Engineer: The target is a DUF3168 domain-containing protein from Caulobacterales: MSDKPLIDALVATLKAAPAVTAIAGQRVYGAGPRLPTYPCVVVTRAEGRAVGGVGGEGIEHLLTLTCASRFGGPEEARALVAAVRAALHDARPTLVGRRLVNLRVPYADVFAGADRETTLGIVRVRAVTEAL

The starting design is a 76-residue minibinder: PKLEIIPYFGPNRIYAEVRFSDDDGNTLVEFTLGEGPDSYMDDKELARDVAEYVVEQYKLVEPDLEVEIEEEYLNN

Where do they meet?

Analyst: The binder's first helix, third strand and the loop between them cover a target sheet and neighbouring loops. There the target presents Tyr107, Phe111, Leu120 and Ile122, bordered by Asp109 and several arginines. All structures and binding effects here are computed predictions, not experimental measurements.

Engineer: Binder Leu33 touches target Asp109, while binder Tyr58 lies against target Phe111, Gly113 and Ala114 and hydrogen-bonds to the Ala112 backbone. Tell me whether leucine 33 to lysine with tyrosine 58 to lysine affects binding.

Analyst: It seems to: predicted binding weakens sharply, and no reliable pose emerges. Losing the ring beside target Phe111 is a plausible cause, though either lysine could be responsible.

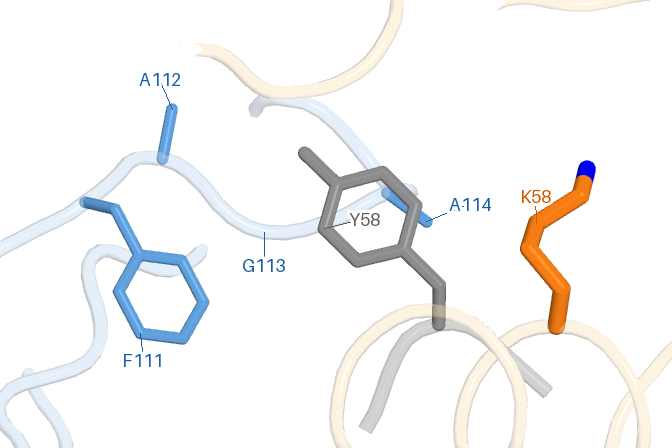
Tyrosine 58 to lysine, overlaid on the parent pose near target Phe111 to Ala114, with the old side chain gray, the new orange and target residues blue. The close-ups each come from a single predicted structure, whose polar contacts are dashed; the text goes by what most predictions agree on, which may be fewer bonds.

Engineer: Binder Phe31 rests on target Phe111, and binder Val61 on target Ala114 and Asp115. Does phenylalanine 31 to isoleucine with valine 61 to isoleucine improve affinity?

Analyst: No, predicted affinity drops steeply, leaving the binder's placement uncertain. Both positions stay hydrophobic, which suggests that shape matters too.

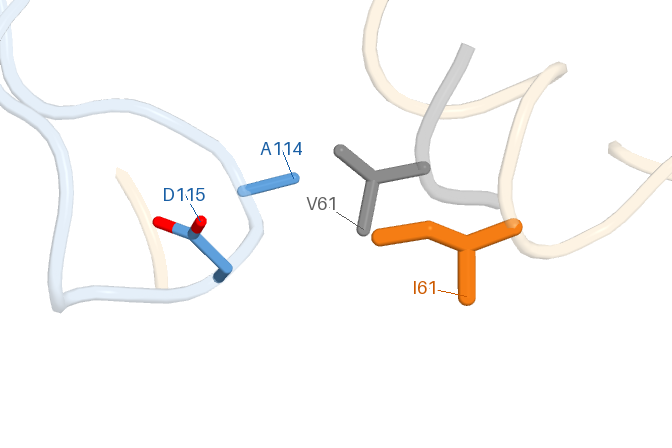
Valine 61 to isoleucine, overlaid on the parent pose beside target Ala114 and Asp115.

Engineer: Binder Glu56 forms a salt bridge with target Arg45. Would glutamate 56 to isoleucine, plus tyrosine 58 to leucine beside target Phe111, be a gain or a loss?

Analyst: A large predicted loss, with no dependable bound arrangement. Isoleucine cannot pair with arginine, and leucine lacks tyrosine's ring and hydroxyl, so both may contribute.

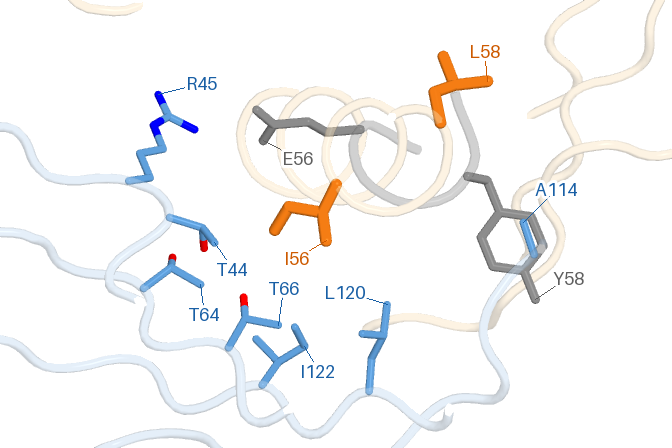
Tyrosine 58 to leucine and glutamate 56 to isoleucine, with target Arg45, Thr66, Ala114 and Leu120.

Engineer: Binder Leu28 leans on target Arg116, as binder Leu33 does on target Asp109. Does leucine 28 to glutamine with leucine 33 to asparagine weaken binding?

Analyst: Yes, predicted binding is far weaker, and the new contacts cannot be read reliably. Polar amides may pack poorly along this strand, but their separate effects are unknown.

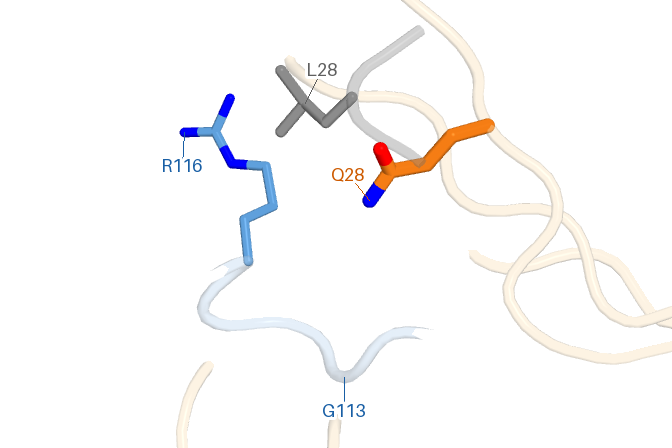
Leucine 28 to glutamine, overlaid on the parent pose near target Gly113 and Arg116.

Engineer: Binder Asp38, in the loop, pairs with target Arg85 and bonds backbone to backbone with target Ala108. Binder Val54, in the helix, touches target Phe111. Would aspartate 38 to threonine with valine 54 to alanine be preferred over the parent sequence?

Analyst: No, the parent is predicted to bind far better. The variant finds no convincing pose, perhaps because it gives up both a charge pair and hydrophobic bulk.

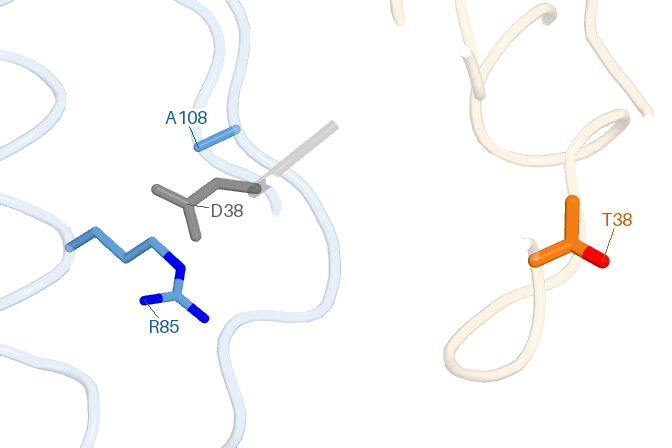
Aspartate 38 to threonine, overlaid on the parent pose with target Arg85 and Ala108.

Engineer: Tell me whether binding changes with valine 54 to tryptophan and valine 61 to asparagine, replacing the valines against target Phe111 and against target Ala114 and Asp115.

Analyst: It seems to: modelled binding weakens greatly, with no trustworthy placement. Tryptophan may crowd a space that suits valine, while asparagine may sacrifice nonpolar contact.

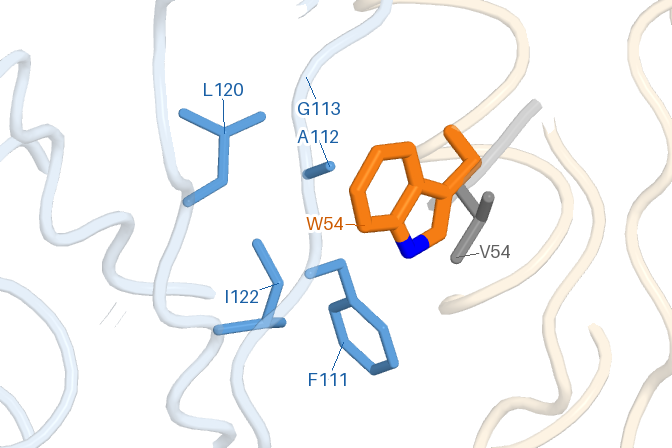
Valine 54 to tryptophan among target Phe111, Leu120 and Ile122.

Engineer: Binder Ser39 touches target Tyr107 and hydrogen-bonds to target Asp109 and the Ala108 backbone. Binder Asp49 pairs with target Arg124. Is serine 39 to valine with aspartate 49 to tryptophan a gain or a loss?

Analyst: A predicted loss. Binder Trp49 lies against target Thr64, Ile122 and Arg124 without the salt bridge. Binder Val39 keeps the packing but not the hydrogen bonds, and neighbouring Asp38 releases target Arg85 and Ala108. Added bulk apparently cannot replace those polar links.

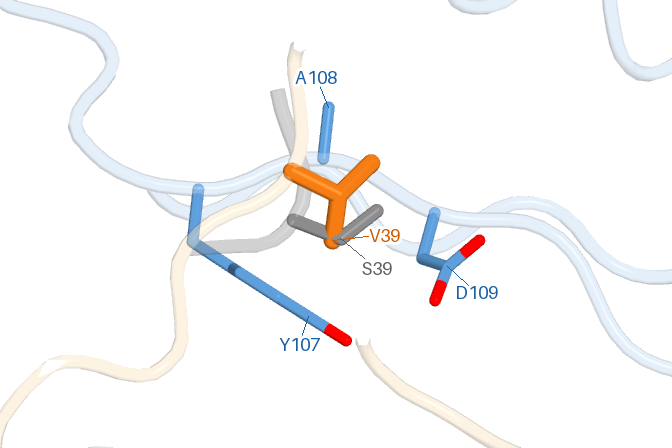
Serine 39 to valine beside target Tyr107, Ala108 and Asp109.

Engineer: Binder strand residues Leu28 and Val29 both contact target Arg116. Does leucine 28 to aspartate with valine 29 to glutamine weaken binding?

Analyst: No, predicted binding looks unaffected. Binder Asp28 forms a salt bridge with target Arg116, and binder Gln29 hydrogen-bonds to the target's Gly113 backbone. Polar contacts seem to compensate for lost packing here. The parent sequence stays unchanged.

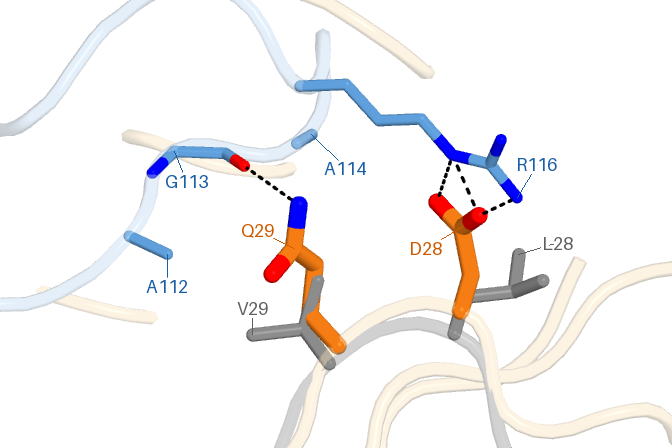
Valine 29 to glutamine and leucine 28 to aspartate, near target Gly113 and Arg116.

Engineer: In the binder's helix, Gln57 meets target Leu120, and Val61 meets target Ala114 and Asp115. Would glutamine 57 to asparagine with valine 61 to alanine be preferred?

Analyst: No, the parent sequence is expected to bind far better. Binder Asn57 reaches target Phe111 and Leu120, but binder Ala61 only grazes target Ala114. Reduced coverage of that target loop may be the cost.

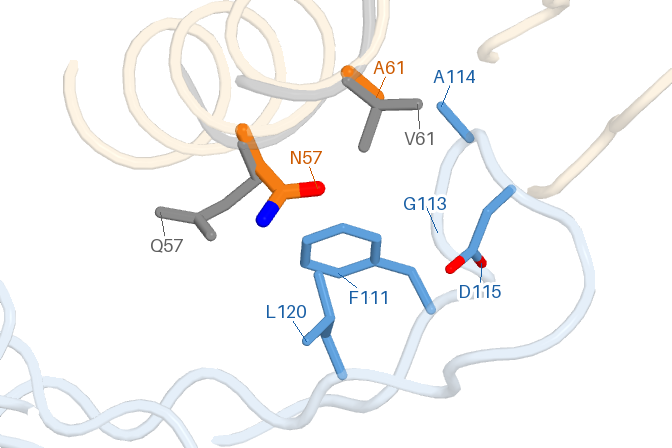
Glutamine 57 to asparagine and valine 61 to alanine, with target Phe111, Ala114, Asp115 and Leu120.

Engineer: Binder Val29 touches target Arg116, and binder Glu56 pairs with target Arg45. Tell me whether valine 29 to isoleucine with glutamate 56 to lysine affects binding.

Analyst: It seems to: computed binding is much weaker, with no settled pose. Lysine puts positive charge near target Arg45, so repulsion is plausible, although that substitution is not tested alone.

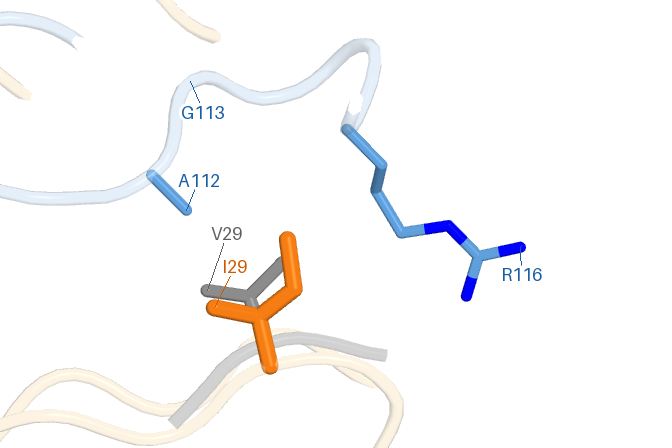
Valine 29 to isoleucine near target Ala112, Gly113 and Arg116.

Engineer: Binder Tyr40, in the loop, only brushes target Pro106 and Tyr107, while binder Leu46, in the helix, rests on that tyrosine. Does tyrosine 40 to valine with leucine 46 to phenylalanine improve affinity?

Analyst: Yes, predicted affinity improves, and both substitutions enter the parent sequence. Binder Phe46 spans target Tyr107 and Arg124, while binder Val40 stays peripheral. Binder Leu33 also gains target Phe111, and binder Asp49 adds a salt bridge to target Arg45. The broader ring probably fills the surface better, though the valine may contribute.

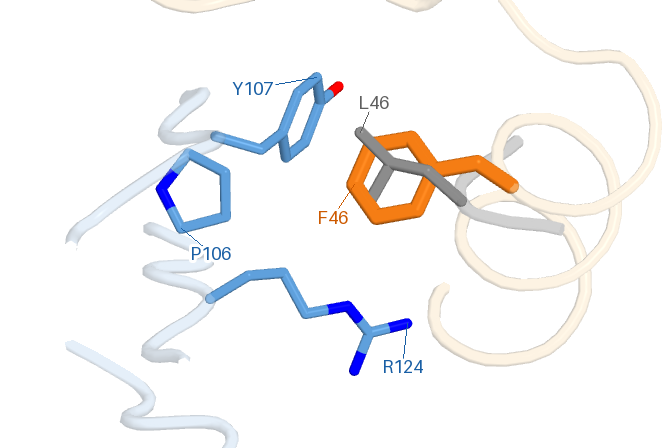
Leucine 46 to phenylalanine with target Pro106, Tyr107 and Arg124.

Engineer: Binder Glu4, in the first strand, and Lys44, early in the helix, make no lasting target contact. Would glutamate 4 to aspartate with lysine 44 to proline be a gain or a loss?

Analyst: A predicted gain, and both are carried forward. Neither new residue steadily touches the target, so contacts do not explain it. Proline can suit the start of a helix, but that is conjecture here.

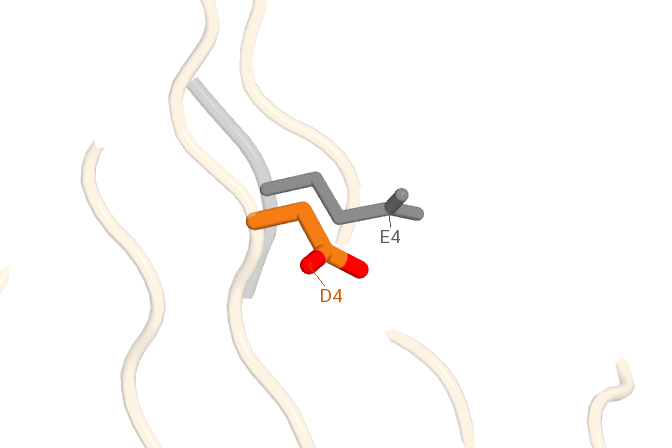
Glutamate 4 to aspartate, with no target residue near enough to draw.

Engineer: Binder Ser39 bonds to target Ala108 and Asp109, and binder Phe46 covers target Tyr107 and Arg124. Does serine 39 to glycine with phenylalanine 46 to leucine weaken binding?

Analyst: Yes, it is predicted to. Binder Gly39 makes only a backbone bond to target Ala108, and binder Leu46 misses target Arg124. Binder Leu33 and Gly34 lose target Asp109, and binder Asp49 loses target Arg45. Both the hydroxyl and the ring may help organize neighbouring contacts.

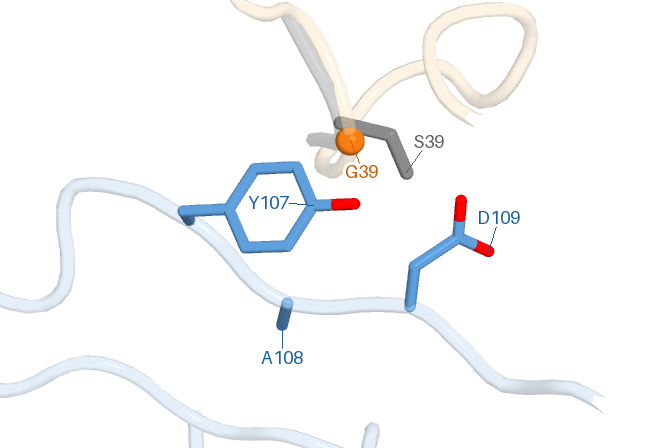
Serine 39 to glycine beside target Tyr107, Ala108 and Asp109.

Engineer: Binder Glu17, in the second strand, and Asp42, in the loop, have no consistent target partners. Would glutamate 17 to arginine with aspartate 42 to glutamate be preferred?

Analyst: No, the parent sequence has far better predicted binding. Binder Glu42 pairs with target Arg85 and Arg104 and bonds to the Pro106 backbone, but binder Asp38 loses target Arg85 and Ala108. The loop seems to trade its original attachment for a less favorable one.

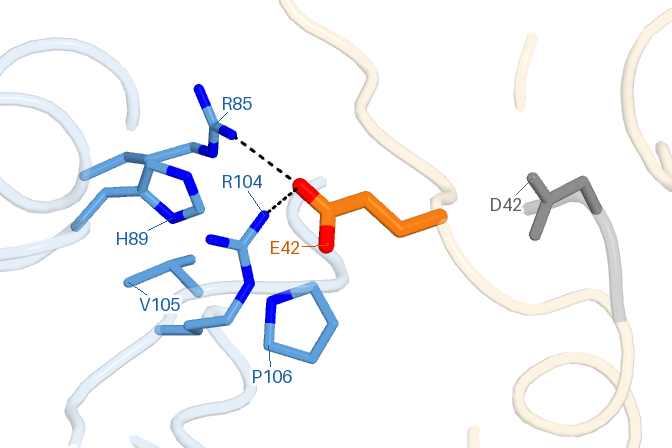
Aspartate 42 to glutamate, with the parent overlaid on the new pose near target Arg85, Arg104 and Pro106.

Engineer: Binder Gln57 touches target Leu120, while binder loop residue Glu72 has no regular contact. Tell me whether glutamine 57 to isoleucine with glutamate 72 to lysine affects binding.

Analyst: It seems to: predicted binding weakens. Binder Ile57 only skims target Thr66 and Leu120. Its branching near the backbone may fit poorly, though the charge reversal could also matter.

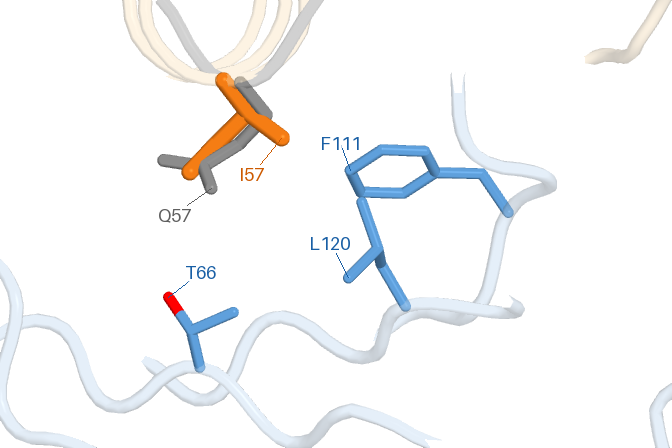
Glutamine 57 to isoleucine with target Thr66, Phe111 and Leu120.

Engineer: Binder loop residue Met41 lies on target Tyr107, and binder Val61 on target Ala114 and Asp115. Does methionine 41 to phenylalanine with valine 61 to glutamate improve affinity?

Analyst: No, expected affinity falls sharply. Binder Phe41 retains target Tyr107, but binder Glu61 keeps only target Ala114, and binder Ser39 loses its bond to target Ala108. Repulsion from target Asp115 or a disturbed binder loop could explain it.

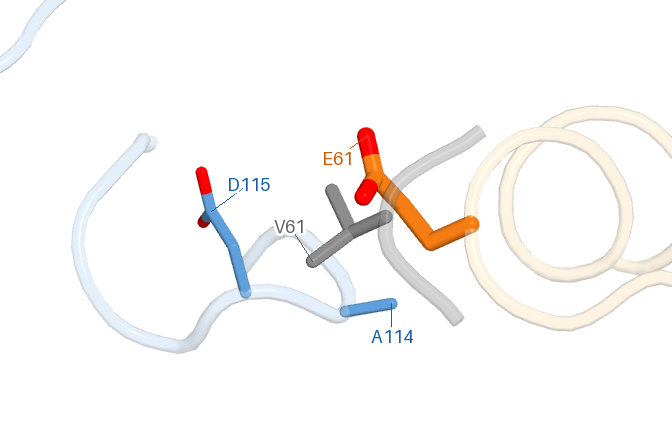
Valine 61 to glutamate beside target Ala114 and Asp115.

Engineer: Which design is best overall?

Analyst: The one combining glutamate 4 to aspartate, tyrosine 40 to valine, lysine 44 to proline and leucine 46 to phenylalanine. It is predicted to bind far better than the start: PKLDIIPYFGPNRIYAEVRFSDDDGNTLVEFTLGEGPDSVMDDPEFARDVAEYVVEQYKLVEPDLEVEIEEEYLNN

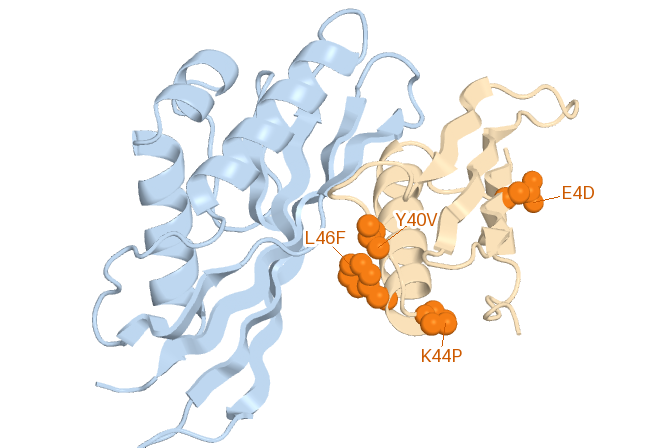
The final complex, with the target pale blue, the binder pale orange and substituted side chains as orange spheres.

Engineer: What does this target want from a binder?

Analyst: The substitutions come in pairs, so individual preferences are inferences. The predictions favor binder Phe31, Tyr58 and compact Val54 around target Phe111, alongside the untested binder Tyr53. They also favor an aromatic ring at binder position 46 against target Tyr107 and Arg124, glutamine at 57 on target Leu120, and valine at 61 against target Ala114 and Asp115.

Around that core, they favor acidic binder residues at 38, 49 and 56 facing target Arg85, Arg124 and Arg45, and serine at 39 bonding to target Ala108 and Asp109. Binder positions 28 and 29 tolerate suitably paired polar residues, and Asp4 with Pro44 is worth keeping. The predictions argue against removing the core rings, resizing binder Val54, placing like charges together, or adding loop contacts at the expense of binder Asp38.